The target is the ribonuclease P protein component from an unclassified Elusimicrobiota bacterium, possibly just one domain of it.

Target sequence: MRQGLKFSGDFFDLYVRKRETDAVSSRLAVRVPKKSGNAVQRNRIKRLAREVFRCLRPNLKASADLLVLVRPKPGASTVSYSRMEENFTELCRNSGLLP

Starting nanobody, numbered sequentially along the chain: QVQLVESGGGLVQPGGRLRLSCAASGFTFSNAYMQWYRQSPGTERELVAAITPFFGRTDYGDSVKGRFTISRDNAKTTVYLEMNSLKPEDTATYYCSARANFREYWGRGTQVTVSS

Computed backbone of the complex, before any changes:
């Protein structure tokens, strides 16, 4: 189920729904399709996405609900931490959540 | 226009060290994901090191972990590669690469040769 505006990266889409108030923290959901990798790879990419989000959350300019949807393609779950951070931060910038 | 200019390559003996520099211009350097790649004749380019723009986190290829260090200086718009304990297997052309706004840019490369 999609929420908010879609911003596309190299191996996942970011859906951003800005909240009407900044009184609550931003939230992240991560969806990783089985086609994107084996169970170990898929669990790893979930952890990477959550770790990047945890580090980024204090820097976001607005409170938002975020959904990371990894593409249903072989290999989409094999990226490094640095590639996850690069993609995530660029998409947050494109959506207006980072400067 | 985007420019990436590598320097610091050369001939060095095994066990030696080198420091590569990549001077960058034509984009907002502080937002860019910076990388070093290398390539020997007959092989595919391989990632050597990468550094993220926001938190400065680094990744390294398995063959260079513990020997090479990537760093960046946003004030000088320059990325560095400190290469220690060099081996003949490190002989390659080293390329600086930048990703900004999902576009990828490459420098012309600098040759590193590790030989007696």
């Amino acid at each position: 189920m999609r929420q908010g505006l879609k911003f596309s990266g190299d191996f996942f889409d970011l859906y951003v729904r800005k909240r009407e108030t900044d009184a609550v923290s931003s939230r992240l959901a991560v969806r990783v399709p089985k086609k994107s990798g084996n169970a170990v790879q898929r669990n790893r990419i979930k952890r990477l996405a959550r770790e990047v989000f945890r580090c980024l959350r204090p820097n976001l300019k607005a409170s938002a609900d975020l959904l990371v949807l990894v593409r249903p393609k072989p290999g989409a779950s094999t990226v490094s931490y640095s590639r996850m951070e690069e993609n995530f931060t660029e998409l947050c910038r494109n959506s207006g959540l980072l400067p | 226009q985007v420019q990436l200019v590598e320097s610091g390559g050369g001939l060095v003996q095994p066990g030696g060290r080198l420091r590569l520099s990549c001077a960058a211009s034509g984009f907002t350097f502080s937002n860019a994901y910076m990388q070093w790649y290398r390539q020997s004749p007959g092989t595919e380019r391989e990632l050597v090191a990468a550094i993220t723009p926001f938190f400065g986190r680094t990744d390294y290829g398995d063959s260079v972990k513990g020997r090479f260090t990537i760093s960046r200086d946003n004030a000088k718009t320059t990325v560095y590669l400190e290469m220690n304990s060099l081996k003949p297997e490190d002989t390659a052309t080293y390329y600086c690469s930048a990703r900004a706004n999902f576009r990828e840019y490459w420098g012309r490369g600098t040759q590193v040769t590790v030989s007696s």

Every structure and every effect on binding described here is a computational prediction, and none has been measured.

The first step is N101H, in CDR3, where the binder's Asn101 makes a backbone hydrogen bond to the target's Glu90. The predicted outcome for engagement of the target is a loss, so the starting design remains the incumbent. The variant has no reliable pose from which to read contacts, though an imidazole ring may be harder to accommodate here than an amide.

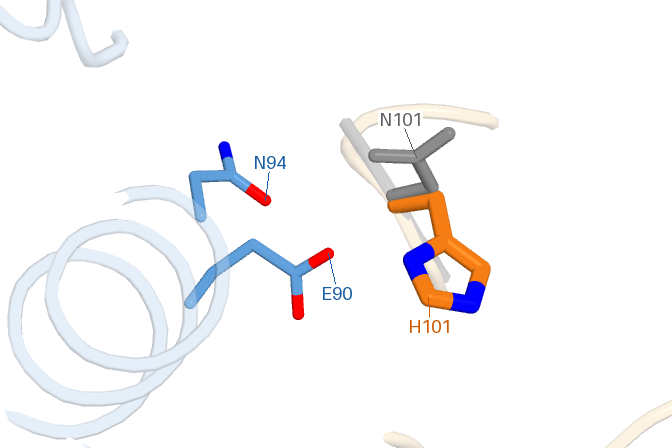
N101H beside the target's Glu90 and Asn94, with the old side chain in gray, the new one in orange and target residues in blue. Each close-up shows one of several predicted models, with close polar atoms joined by dashes; the discussion ignores those that don't recur across predictions.

N31Q lengthens a CDR1 side chain that rests against the target's Arg93. In the prediction, this variant seems to bind less strongly than the incumbent, and Asn31 stays. Its placement on the target is uncertain. Since both residues carry an amide, the difficulty may be one of reach, with the extra methylene carrying that group past a useful position.

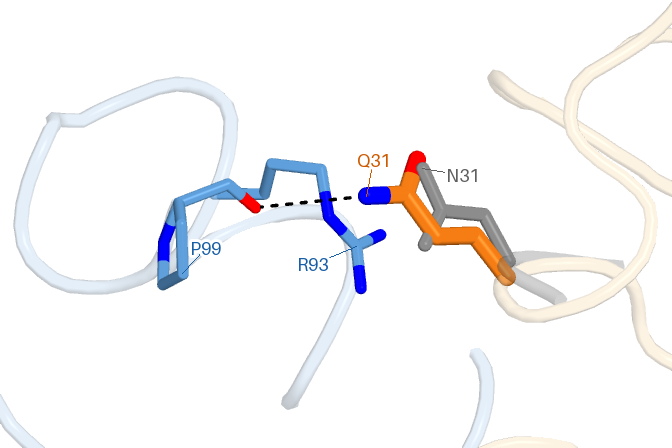
N31Q with the target's Arg93 and Pro99.

A100N replaces a CDR3 alanine that only grazes the target's Glu90. The variant is computed to be a worse binder than the incumbent and is dropped. No dependable complex emerges, but asparagine may be too bulky for this part of the loop, even though the position has little direct contact with the target.

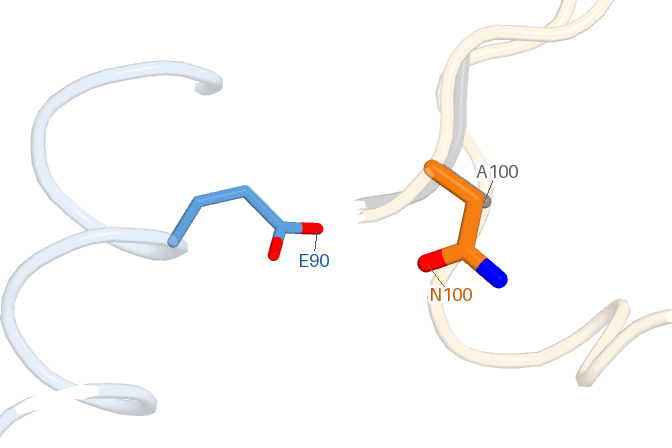
A100N near the target's Glu90.

In CDR2, F54M changes a phenylalanine that lies against the target's Leu56, Asn59 and Leu98. The swap seems to enhance predicted affinity greatly, and the variant becomes the incumbent. Met54 touches the same residues, while the binder's Arg57 loses a salt bridge to the target's Glu51. The contacts alone do not explain the gain. Plausibly, a flexible hydrophobic chain follows this leucine-rich surface better than a rigid ring does.

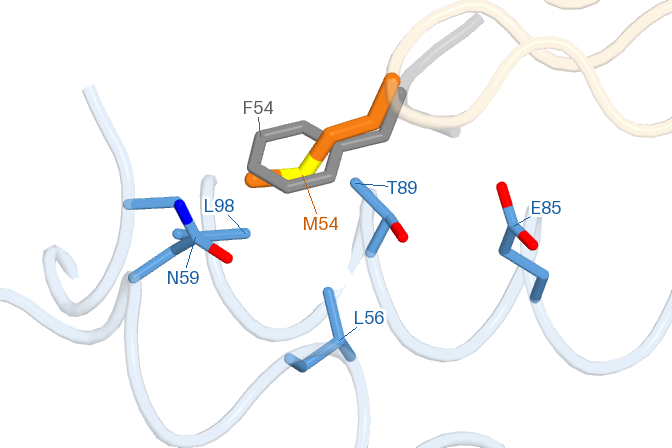
F54M among the target's Leu56, Asn59, Glu85, Thr89 and Leu98.

F102G removes a CDR3 ring that spans the target's loop residues Gly9 and Asp10 and its helical Asn87, Glu90 and Leu91. This swap is expected to lower affinity sharply, and it is rejected. The variant cannot be placed with confidence. The likely cost is the nonpolar surface that the ring buries between loop and helix, and glycine may also loosen CDR3.

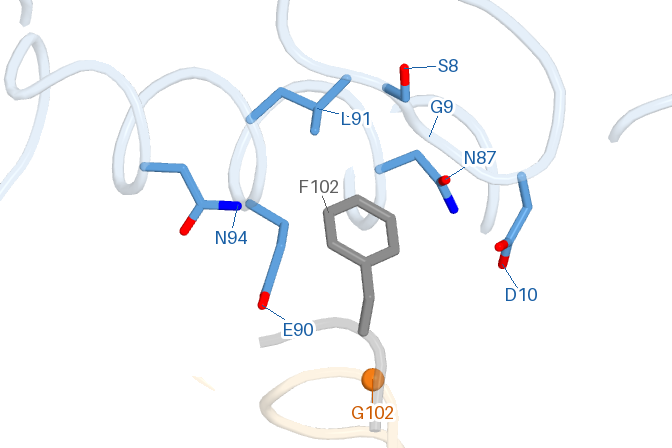
F102G with the target's Gly9, Asp10, Asn87, Glu90 and Leu91.

F55K puts a charge in CDR2 where the binder's Phe55 nestles against the target's Cys55, Leu56 and Glu85. The predicted consequence is greatly weakened binding, so Phe55 is retained. No trustworthy pose is found. Although lysine could in principle pair with the glutamate, it is probably a poor substitute for a flat, nonpolar ring fitted against cysteine and leucine.

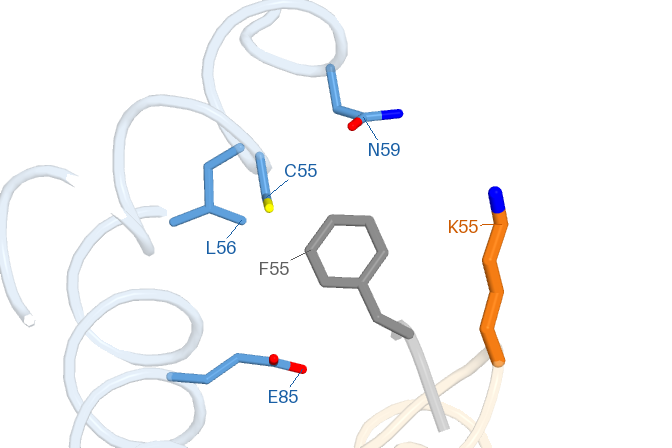
F55K, with the variant laid onto the earlier design's pose, beside the target's Cys55, Leu56, Asn59 and Glu85.

A100S returns to the binder's alanine at the edge of the target's Glu90. The computed outcome is an improvement, and the new incumbent carries both F54M and A100S. Ser100 still only brushes Glu90, but in CDR2 the binder's Asp59 gains a hydrogen bond to the backbone of the target's Ser82. The benefit may therefore be indirect, through a small change in how the nanobody sits. Taken with the asparagine result, this suggests that the position accepts polarity if the side chain stays small.

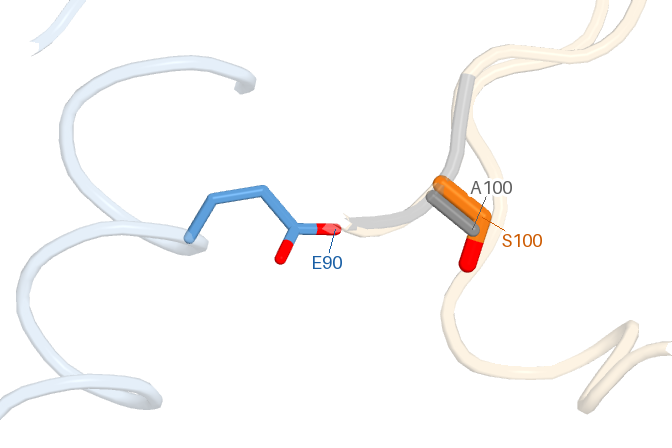
A100S near the target's Glu90.

N101H is now tried on this incumbent, in which Asn101 still has its backbone hydrogen bond to the target's Glu90. The variant again seems, by prediction, to bind less strongly, and it is set aside. This time a pose is available, and His101 keeps the backbone bond. That contact therefore does not explain the loss, which presumably arises from the shape or chemistry of the ring.

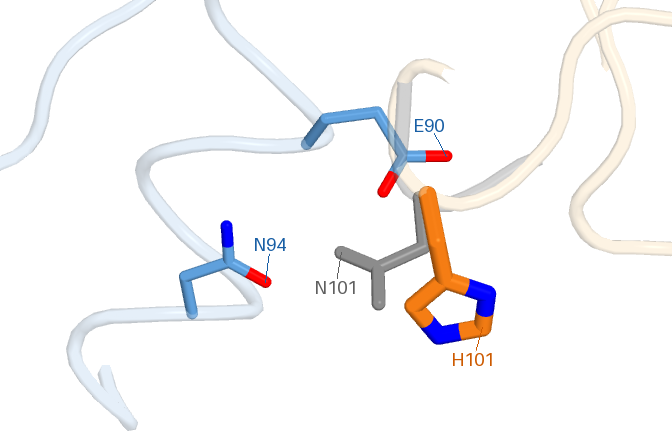
N101H in the updated design, with the target's Glu90 and Asn94.

P53A changes a CDR2 proline that has no persistent contact with the target. The variant is predicted to be a better binder and takes over as incumbent, adding P53A to F54M and A100S. Ala53 makes no lasting contact either, so the gain has no direct explanation at the interface. Removing proline's backbone constraint may let the neighbouring Thr52, Met54 and Phe55 of the binder settle more comfortably.

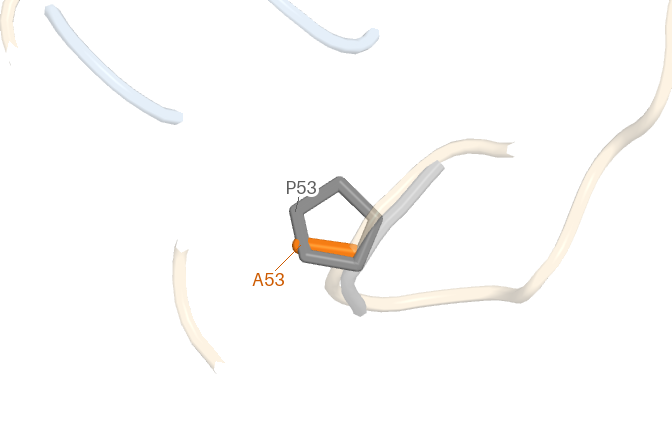
P53A, with no target residue close enough to be drawn.

R99M removes the charge from a CDR3 arginine that forms salt bridges with the target's Asp10 and Glu86, while lying near the like charge of the target's Arg83. The swap seems to diminish modelled affinity severely and is not kept. The resulting pose is unreliable. Methionine offers a long chain but cannot pair with carboxylates, and losing those pairings apparently outweighs any relief from repulsion by Arg83.

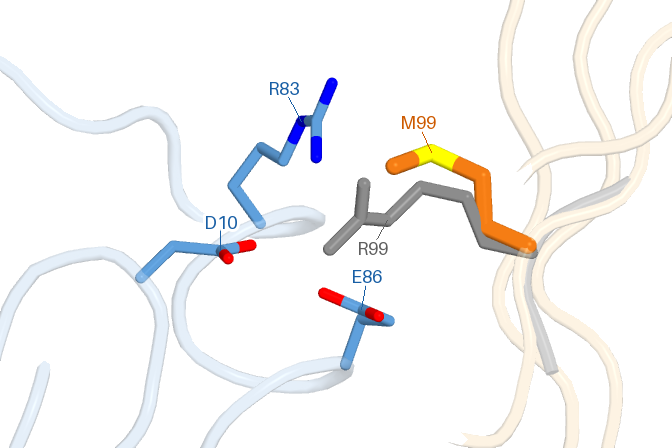
R99M, with the variant laid onto the earlier design's pose, near the target's Asp10, Arg83 and Glu86.

F102E places an acid where the binder's phenylalanine covers the target's Gly9, Asp10, Asn87, Glu90 and Leu91. It is expected to lower affinity greatly, and the incumbent stands. Glu102 hydrogen-bonds to the target's Asn94 and makes a backbone hydrogen bond to Glu90, but it lies against that like-charged residue and gives up the ring's other contacts. The binder's Arg99 gains a salt bridge to Glu90, while its Asn101 loses the backbone bond there. As with glycine, the missing ring is the likely problem, and new polar contacts do not appear to compensate.

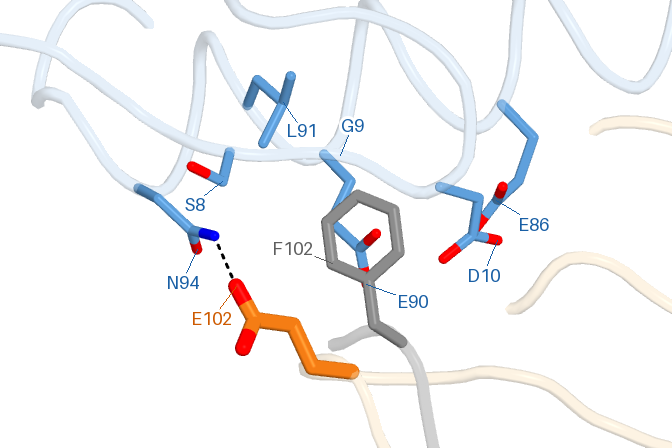
F102E with the target's Gly9, Asp10, Glu86, Glu90, Leu91 and Asn94.

T52I alters a CDR2 threonine that sits against the target's Ser82 and Glu85 and hydrogen-bonds to the latter. The computed consequence is much weaker binding, so Thr52 stays. The variant's position on the target is doubtful. Isoleucine keeps the branched shape but replaces the hydroxyl with a larger nonpolar group, which would probably crowd the site and deprive the glutamate of a partner.

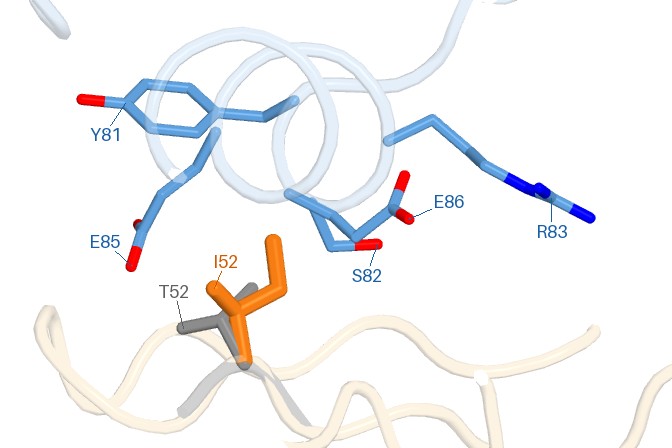
T52I, with the variant laid onto the earlier design's pose, beside the target's Tyr81, Ser82, Arg83, Glu85 and Glu86.

M54A shortens the binder's methionine, which in the incumbent reaches the target's Leu56, Asn59, Thr89 and Leu98. The predicted outcome for engagement is a loss, and Met54 is retained. Ala54 only skims the target's Glu85 and Thr89, and the binder's Arg57 loses the salt bridge it now makes with Glu85. Methionine's advantage over phenylalanine is thus unlikely to be just a matter of smaller size, since the side chain apparently must still reach the leucines.

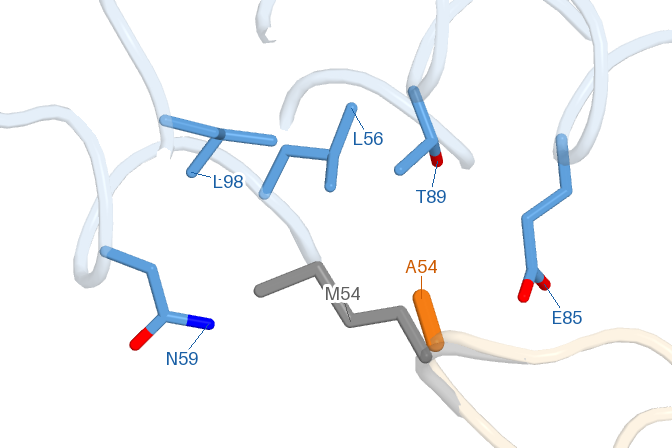
M54A with the target's Leu56, Asn59, Glu85, Thr89 and Leu98.

F55Y adds a hydroxyl to the binder's Phe55, which contacts the target's Cys55, Leu56 and Glu85 and makes a backbone hydrogen bond to Glu85. The variant seems in the prediction to bind far less strongly than the incumbent, and it is discarded. It has no convincing pose. So large an effect from so small an addition suggests a snug site with little room for a polar group at the tip of the ring.

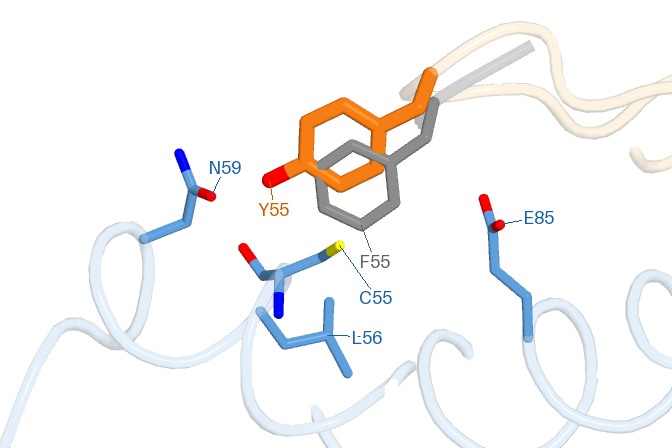
F55Y, with the variant laid onto the earlier design's pose, near the target's Cys55, Leu56, Asn59 and Glu85.

F55W substitutes a larger aromatic group for the same ring beside the target's Cys55, Leu56 and Glu85. This variant is computed to be a far worse binder, and Phe55 is kept. The nanobody adopts a different pose, in which Trp55 meets the target's Val16, Lys18, Ala62, Ala64, Ser95, Gly96 and Leu97 and forms a hydrogen bond with Ser95, backbone to backbone. These contacts belong to a less favorable arrangement, and the move suggests that the indole does not fit the original site. Lysine, tyrosine and tryptophan together point to a need for both the size and the nonpolar character of phenylalanine.

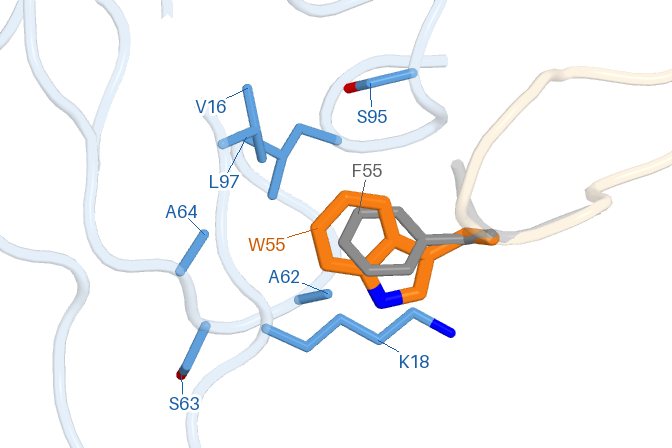
F55W, with the old binder laid onto the new pose, among the target's Val16, Lys18, Ala62, Ala64, Ser95 and Leu97.

R57M replaces a CDR2 arginine that leans on the target's Tyr81, hydrogen-bonds to it and forms a salt bridge with Glu85. The swap seems to diminish predicted affinity greatly, leaving the incumbent in place. No secure pose is obtained. Methionine might still lie against the tyrosine, but it cannot supply the charge or the hydrogen-bond donors of arginine, which are probably what this polar patch requires.

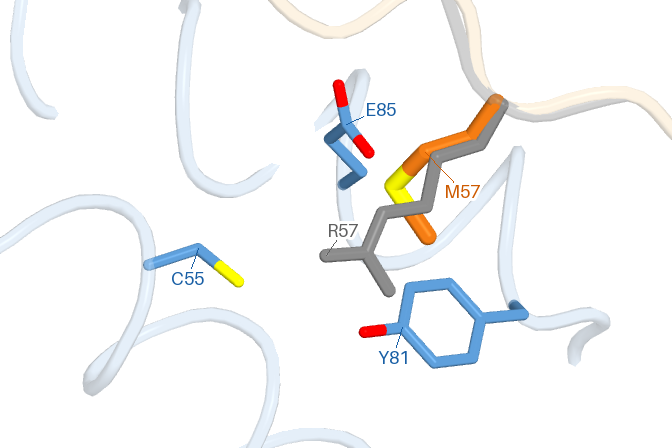
R57M, with the variant laid onto the earlier design's pose, beside the target's Cys55, Tyr81 and Glu85.

N101Q lengthens the binder's Asn101, which now hydrogen-bonds to the target's Asn94 as well as making its backbone bond to Glu90. The swap is expected to leave affinity essentially intact, and it does not displace the incumbent. Gln101 keeps the backbone bond but not the one to Asn94. The binder's Arg99 gains close contact with the target's Glu86, and its Arg57 loses the salt bridge to Glu85. These changes may offset one another, and the position appears to tolerate either amide better than histidine.

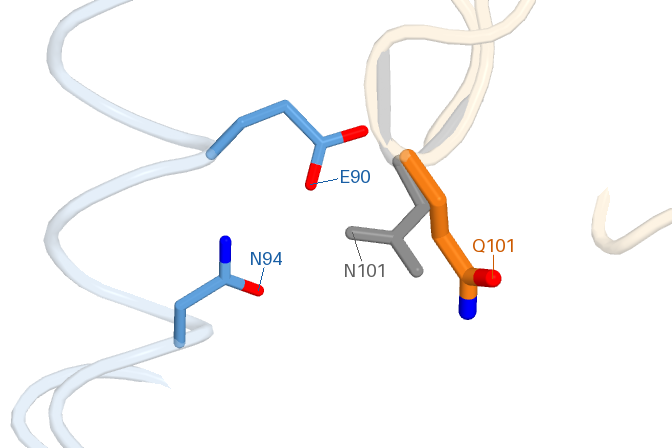
N101Q with the target's Glu90 and Asn94.

The best design overall carries P53A, F54M and A100S. It is predicted to bind far better than the starting nanobody, and its interface is modelled with confidence.

Final sequence: QVQLVESGGGLVQPGGRLRLSCAASGFTFSNAYMQWYRQSPGTERELVAAITAMFGRTDYGDSVKGRFTISRDNAKTTVYLEMNSLKPEDTATYYCSARSNFREYWGRGTQVTVSS

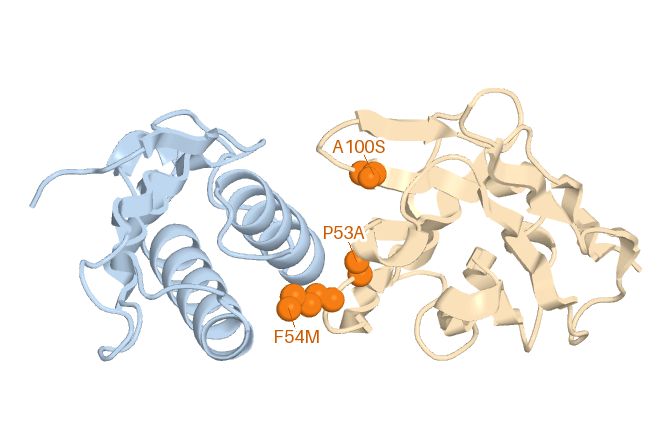
The whole final complex, with the target in pale blue, the binder in pale orange and the side chains that differ from the start as orange spheres.

The predictions favor a binder that combines closely fitted hydrophobic side chains with partners for the target's acidic residues. The nonpolar contacts call for a long, flexible methionine at binder position 54, against the target's Leu56 and Leu98, and phenylalanines at 55, against Cys55 and Leu56, and at 102, between the Gly9 loop and the helix bearing Leu91. On the polar side, the binder's Thr52 and Arg57 serve the target's Glu85, and its Arg99 serves Asp10 and Glu86. The binder's Tyr33 and Asp59 hydrogen-bond to the target's Ser82, although neither has been varied.

Around this core, the predictions prefer asparagine at binder position 31, alanine over proline at 53, a small serine at 100 and an amide at 101. They disfavor replacing either arginine with a neutral chain, losing the hydroxyl at 52, truncating 54, making 55 larger or more polar, and exchanging the ring at 102 for glycine or an acid.